# Side-chain substitutions in a minibinder against a MarR family regulator

The target was a transcriptional regulator of the MarR family from Selenomonadaceae, and the binder was a helical miniprotein of 91 residues.

Target sequence: MHEIHLKRVYEAAEPSDGVRVLVDRLWPRGIRKADLPYDVWAKEVTPSSELRTLYHRGEMPFAGFREGYAEELEASEGAAAFAERCREWLKTQNVTLLYAAKNQQENHALVLAAWLRQKIG

Starting binder sequence: MSLEEQYAQLIKDTKKYIKEHKKQVAKGEISYAYVYARFLLSLARQLKELKKAAGGSLKKEAQGDKLVRKIKRLYRKAARRHRRALRRAAQ

Predicted structure:
Amino acid sequence: MHEIHLKRVYEAAEPSDGVRVLVDRLWPRGIRKADLPYDVWAKEVTPSSELRTLYHRGEMPFAGFREGYAEELEASEGAAAFAERCREWLKTQNVTLLYAAKNQQENHALVLAAWLRQKIG
Amino acid sequence: MSLEEQYAQLIKDTKKYIKEHKKQVAKGEISYAYVYARFLLSLARQLKELKKAAGGSLKKEAQGDKLVRKIKRLYRKAARRHRRALRRAAQ
Repeated sequence: MHEIHLKRVYEAAEPSDGVRVLVDRLWPRGIRKADLPYDVWAKEVTPSSELRTLYHRGEMPFAGFREGYAEELEASEGAAAFAERCREWLKTQNVTLLYAAKNQQENHALVLAAWLRQKIG
Repeated sequence: MSLEEQYAQLIKDTKKYIKEHKKQVAKGEISYAYVYARFLLSLARQLKELKKAAGGSLKKEAQGDKLVRKIKRLYRKAARRHRRALRRAAQ
């Protein structure tokens, strides 16, 4: 059974990663463009700049960010199309969401993964 | 934590976040204020859910109801300003 995985961009790539999808709006700091093995840069499924900025300024808690981002994904045709691409990829391989955030327990990639799992269900 | 304690804490947090929203409005940050007002609306939903779960026995019920009404007004204002700003940018 193929699954959606999460991996920080600073971790080594593995064949079991399957399709490697960068889900940060900005290129990760400290990684040369040639040095990150990825298949897709899915900017269309990243949080809005307003939501990201409000959260990173400490002006809203993660729960607020999570709910707001899920609402953005649910309203996005680009996110719906991306979910369908993931459904197709998962027939033959894993999909690994790549992110740079240091906090592995509270980040946008976790929210995206949860939304995708529910959508593809 | 009891429903009463959860409700009181949510009221305290909601007042703090309303103050932050007002700062954004004062700075003219229309798009940020609109996104933030949607977050406030989620807090209003949580206040209503806790009130329902408690069966109307919360000491601070009047405070919570006032905050829910205030959030609805703030959201409507923020949404209206945002729509006007989008129309102006499209000209």

The site on the target comprised a helical stretch bearing E50, L51, T53, L54 and R57, a loop containing E59, M60 and P61, and a further helical stretch bearing G64, E67, G68 and E71. It thus combined nonpolar surface with several acidic side chains. The binder's first helix faced the loop, while its second ran across the site.

All structures and effects on binding described here came from computation, not from experiment. Each step was compared with the template, meaning the best design up to that point, and substitutions were carried forward only where stated.

## Step 1: Y32->L

The substitution Y32->L, in the binder's second helix, was predicted to diminish binding sharply. The tyrosine had rested against target residues E50, T53 and L54, whereas the variant could not be placed reliably on the target. The large ring may have been needed to seat the starting design.

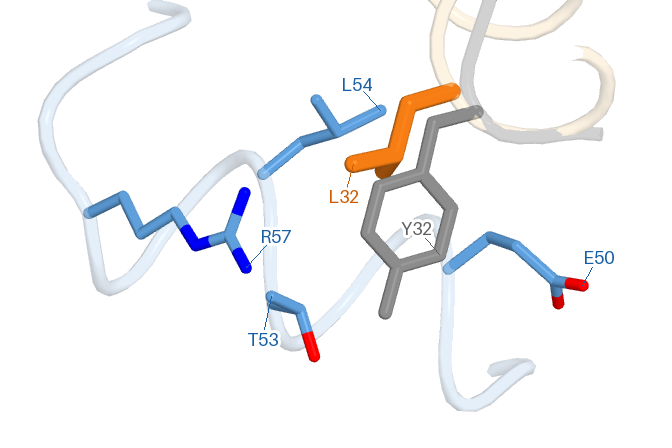
Y32->L overlaid on the template's pose, with the old side chain in gray, the new one in orange and target residues E50, T53, L54 and R57 in blue. Throughout, dashed lines are the polar contacts of just the one model drawn; a bond that most other predictions lack is treated as absent in the text.

## Step 2: Q24->I

Predicted affinity increased with Q24->I, in the first helix, and the variant became the template. A hydrogen bond to target E59 gave way to light contact with L54 and E59. Isoleucine may have suited the edge of the nonpolar patch better, since an exposed hydrogen bond competes with water and often contributes little.

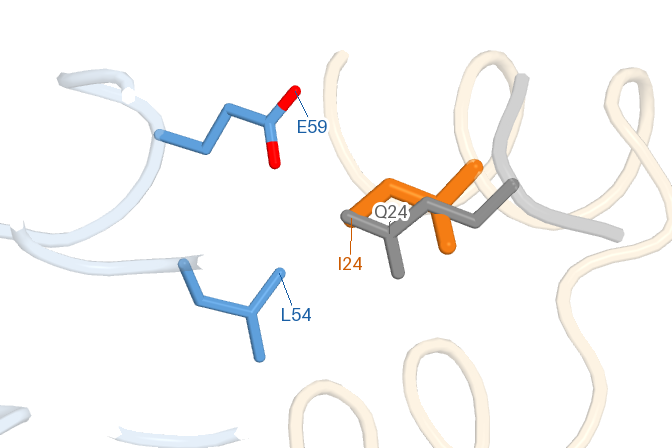
Q24->I beside target residues L54 and E59.

## Step 3: E20->M

E20->M, a turn earlier in the same helix, was expected to enhance affinity and was carried forward. The glutamate had held a negative charge near target E59, while methionine lay against that residue. Relief of repulsion, together with the neutral side chain's contact, probably accounted for the gain.

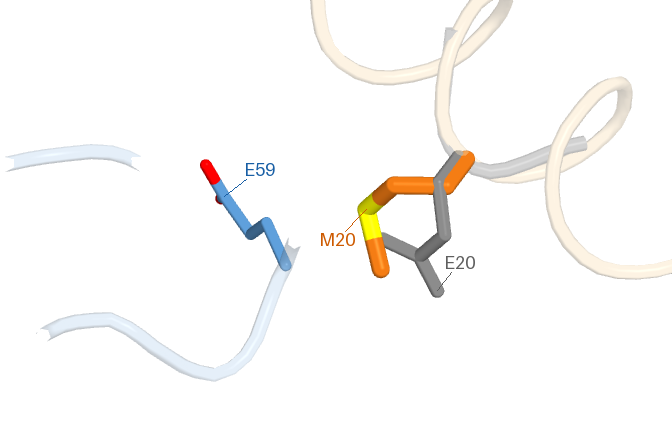
E20->M beside target residue E59.

## Step 4: R38->V

Computed binding went down with R38->V in the second helix. Arginine had formed a salt bridge with target E71, which the short, uncharged valine only grazed. This suggested that the acidic end of the site rewarded a long, positively charged side chain.

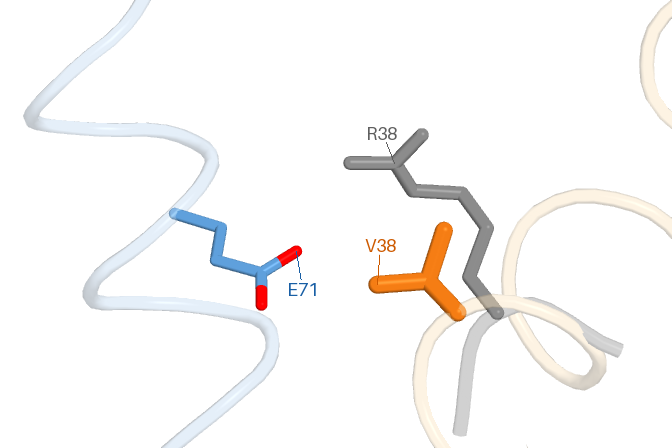
R38->V with target residue E71.

## Step 5: E29->S

In the binder's loop, E29->S left predicted affinity about the same. Serine lost the salt bridge to target R57 and made no lasting contact. Elsewhere, binder K27 was no longer near the like charge of R57, and binder S42 settled against target E67, changes that may have offset the loss.

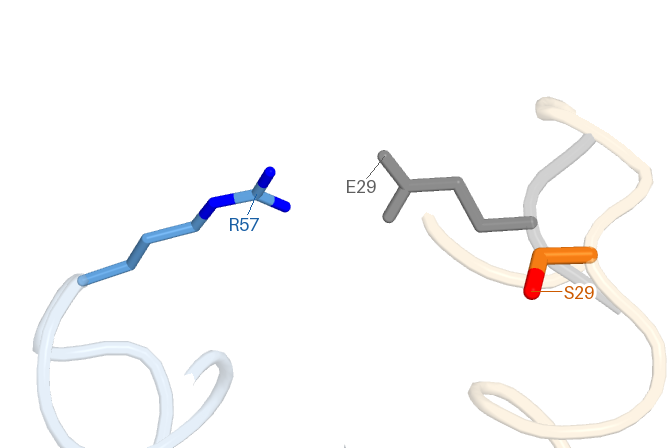
E29->S with target residue R57.

## Step 6: Q46->K

Q46->K, in the second helix, had little effect on computed binding. Glutamine and lysine both merely brushed target E67, and the added positive charge formed no salt bridge. Proximity to an acidic residue was apparently not enough.

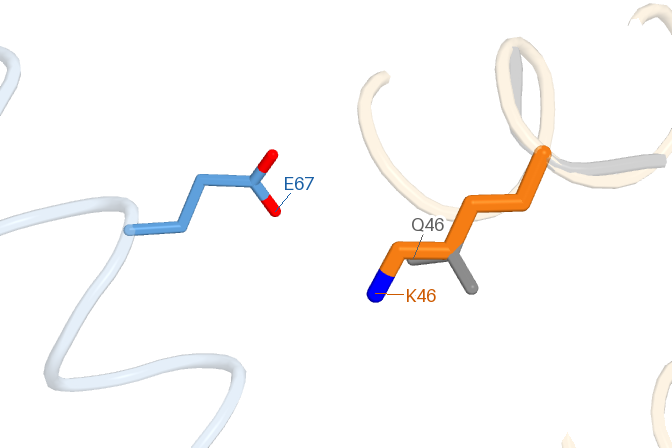
Q46->K near target residue E67.

## Step 7: S31->Y

Predicted affinity decreased greatly with S31->Y, near the start of the second helix. Serine had fitted against target E50 and hydrogen-bonded to it. Tyrosine kept only marginal contact, although binder Y32 now reached target R57. The ring was probably too large to reproduce the close polar interaction.

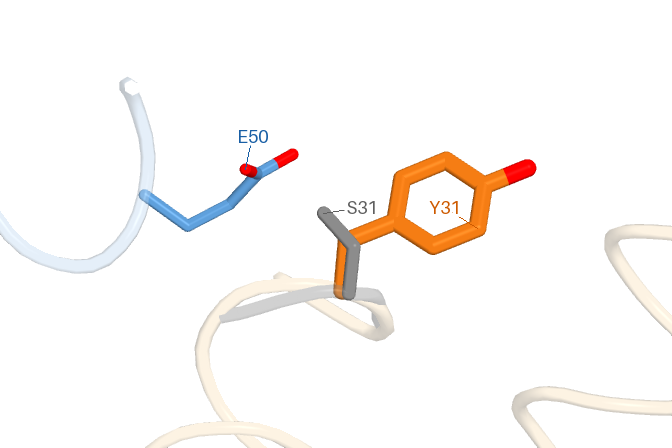
S31->Y beside target residue E50.

## Step 8: K27->R

K27->R, late in the first helix, was predicted to boost binding and entered the template. Both side chains formed a salt bridge with target E59 while lying near the positive charge of target R57, so the contacts did not explain the improvement.

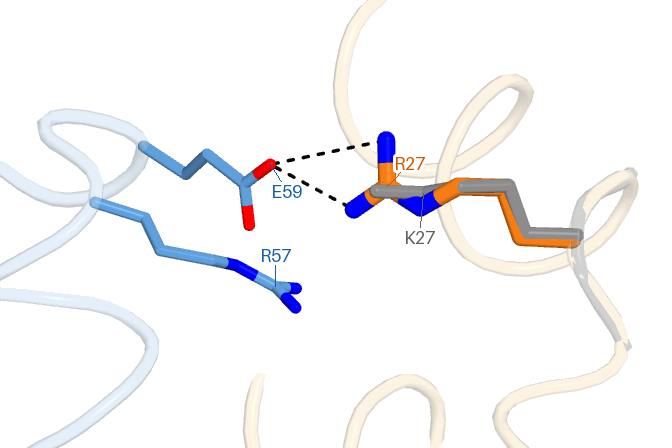
K27->R with target residues R57 and E59.

## Step 9: S31->H

S31->H was expected to reduce affinity severely. Like tyrosine, histidine lost the hydrogen bond and close fit to target E50. Binder Y32 again met target R57, and binder E29 came near the like charge of target E59. The similar results from different rings pointed to a need for a small side chain.

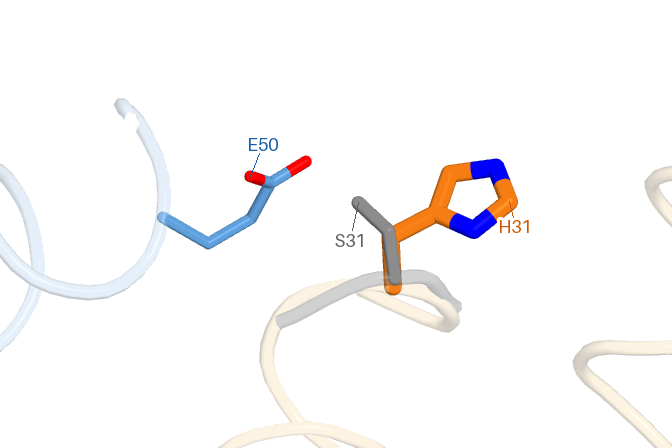
S31->H beside target residue E50.

## Step 10: Q46->N

Computed binding stayed roughly level with Q46->N. The shorter amide, like the glutamine it replaced, made only glancing contact with target E67. Together with the lysine variant, this suggested that position 46 was peripheral to the interface.

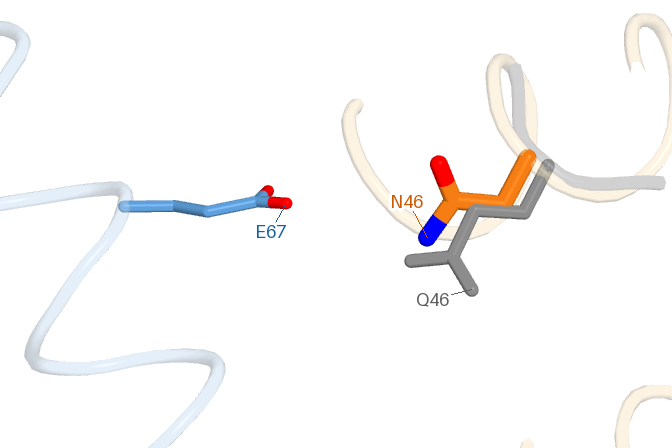
Q46->N near target residue E67.

## Step 11: Y32->L and S42->R

Made together in the second helix, Y32->L and S42->R increased predicted affinity, and both were carried forward. Leucine retained the tyrosine's contacts with target E50, T53 and L54. Where serine had touched and hydrogen-bonded to target E67, arginine lay along E67 and E71, formed salt bridges with them and donated a hydrogen bond to the backbone of G64.

These interactions may have anchored the binder well enough to accommodate the leucine that fared so poorly in step 1. However, the template had also changed at positions 20, 24 and 27, and neither substitution was tested alone on it, so the credit could not be apportioned.

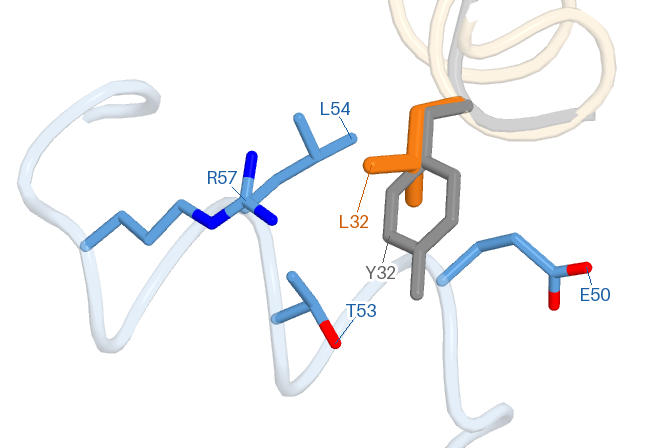
Y32->L with target residues E50, T53, L54 and R57.

## Step 12: Y36->F

Y36->F, in the second helix, was expected to leave affinity essentially unchanged. Phenylalanine kept the ring contacts with target L54, E59 and M60 but lost the hydrogen bond to the E59 backbone, while binder I24 made fuller contact with E59. The hydroxyl therefore seemed dispensable.

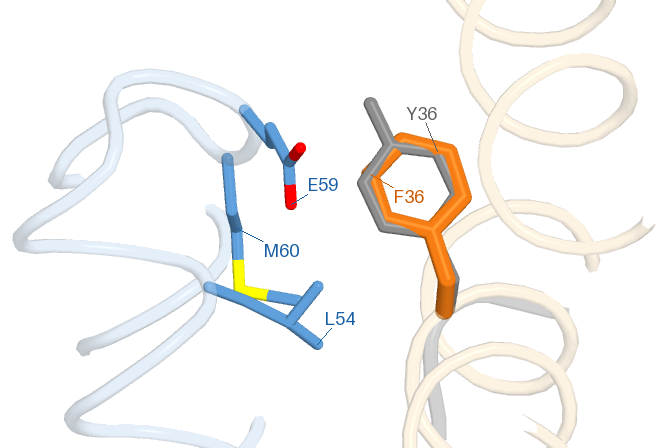
Y36->F among target residues L54, E59 and M60.

## Step 13: R27->N

Predicted affinity hardly moved with R27->N. Asparagine had no persistent contact with the target, giving up both the salt bridge to E59 and the unfavorable proximity to R57. These effects may have canceled, although the earlier advantage of arginine over lysine remained unexplained.

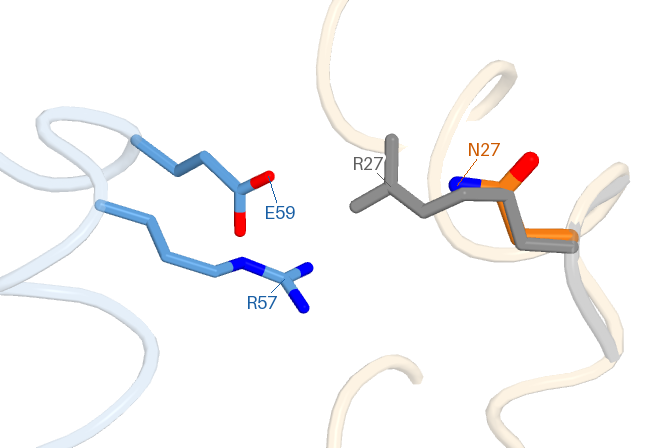
R27->N with target residues R57 and E59.

## Step 14: F39->Q

Computed binding went down steeply with F39->Q in the second helix. Phenylalanine had covered target M60, P61 and G64, and glutamine no longer reached P61. The hydrogen bonds from binder S31 to target E50 and from binder R42 to the G64 backbone also disappeared. A flat, nonpolar ring suits the surface exposed at a glycine, and here it may have steadied the wider interface.

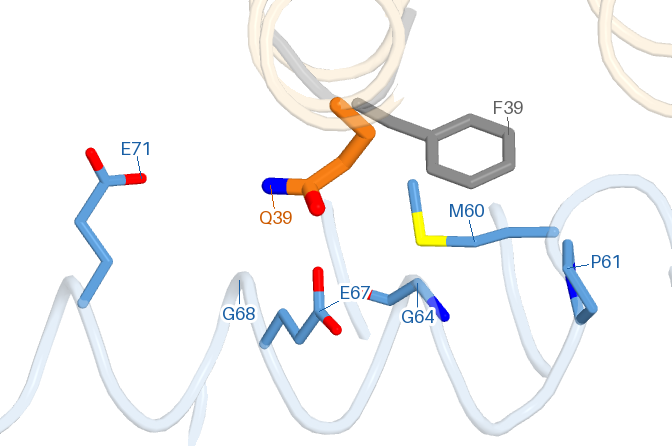
F39->Q with target residues including M60, P61 and G64.

## Step 15: V35->R

V35->R, also in the second helix, was predicted to diminish binding. Arginine preserved valine's contacts with target E50, L51 and L54, and added a hydrogen bond to the G68 backbone and a salt bridge with E72. The cost of placing a bulky, charged residue against the leucines presumably outweighed these additions.

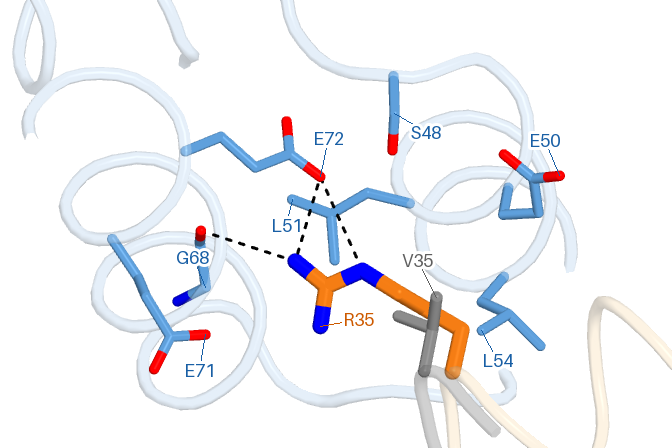
V35->R with target residues including E50, L51, L54, G68 and E72.

## Step 16: L32->E

With L32->E, predicted affinity remained about the same. Glutamate stayed against target E50 and L54 but lost T53. Binder S31 also lost its hydrogen bond to E50, and binder E29 approached target E59. The contacts did not explain why these seemingly unfavorable changes were tolerated, but the result hinted that S31 mattered for more than its hydrogen bond.

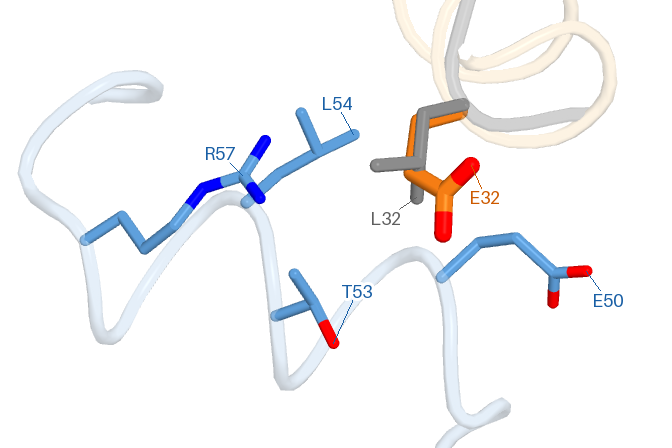
L32->E with target residues E50, T53, L54 and R57.

## Step 17: E4->A

E4->A, early in the first helix, made no appreciable difference to computed binding. Neither residue engaged the target consistently, as befitted a position away from the interface.

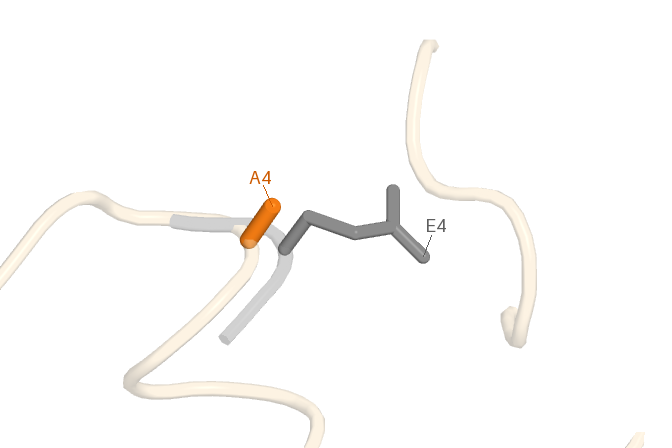
E4->A, with no target residue near enough to be shown.

## Step 18: F39->K

A large decrease in predicted affinity followed F39->K. Whereas phenylalanine had sat against target M60, P61 and G64, no dependable bound arrangement emerged for the lysine variant. As with glutamine, a flexible polar side chain appeared to be a poor match for this nonpolar surface.

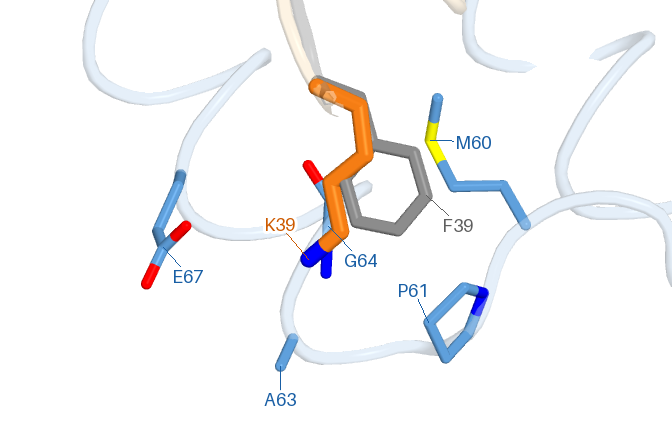
F39->K overlaid on the template's pose, with target residues M60, P61, A63, G64 and E67.

## Step 19: L32->V

L32->V was expected neither to enhance nor to reduce affinity appreciably. The smaller valine maintained contact with target E50 and L54 but not T53. As in step 16, contact with T53 seemed unnecessary on this template.

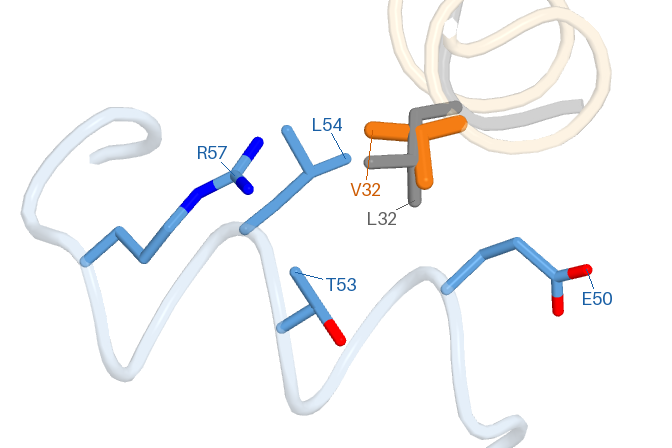
L32->V with target residues E50, T53, L54 and R57.

## The final design: E20->M, Q24->I, K27->R, Y32->L and S42->R

The best design was the template established in step 11. Its predicted affinity was far higher than that of the starting design, and its interface was modelled with confidence.

Final binder sequence: MSLEEQYAQLIKDTKKYIKMHKKIVARGEISLAYVYARFLLRLARQLKELKKAAGGSLKKEAQGDKLVRKIKRLYRKAARRHRRALRRAAQ

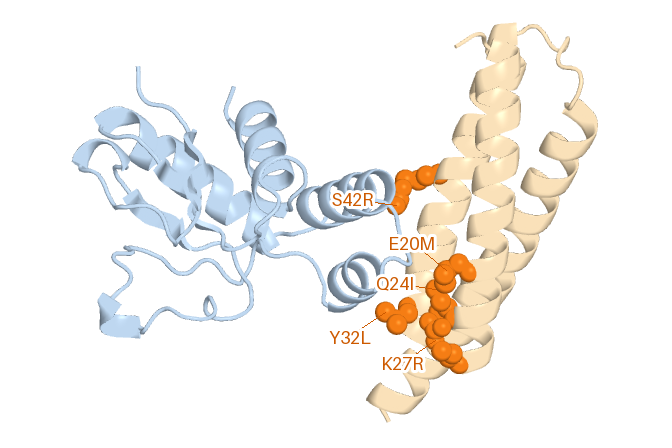
The whole final complex, with the target in pale blue, the binder in pale orange and the side chains that differ from the start as orange spheres.

## What the target required of a binder

The predictions favored a nonpolar center on the binder's second helix: an aromatic ring at position 39 over target M60, P61 and G64, a compact hydrophobic residue at 35 against L51 and L54, and either tyrosine or phenylalanine at 36. On one side, they favored a small serine at 31 against target E50. On the other, they favored arginine at 38 facing target E71, with arginine at 42 bridging to E67 and E71, although the latter was tested only in a paired substitution.

Near target E59, nonpolar residues were preferred at binder positions 20 and 24, while at 27 arginine outperformed lysine and was later matched by asparagine. Position 32 depended on context: replacing tyrosine with leucine was very costly at the start, yet leucine, valine and glutamate performed alike on the final template.

The predictions argued against bulky rings at 31, polar or charged residues at 39, an acidic residue at 20 and loss of the salt bridge at 38. They also disfavored arginine at 35, even though it made additional polar contacts.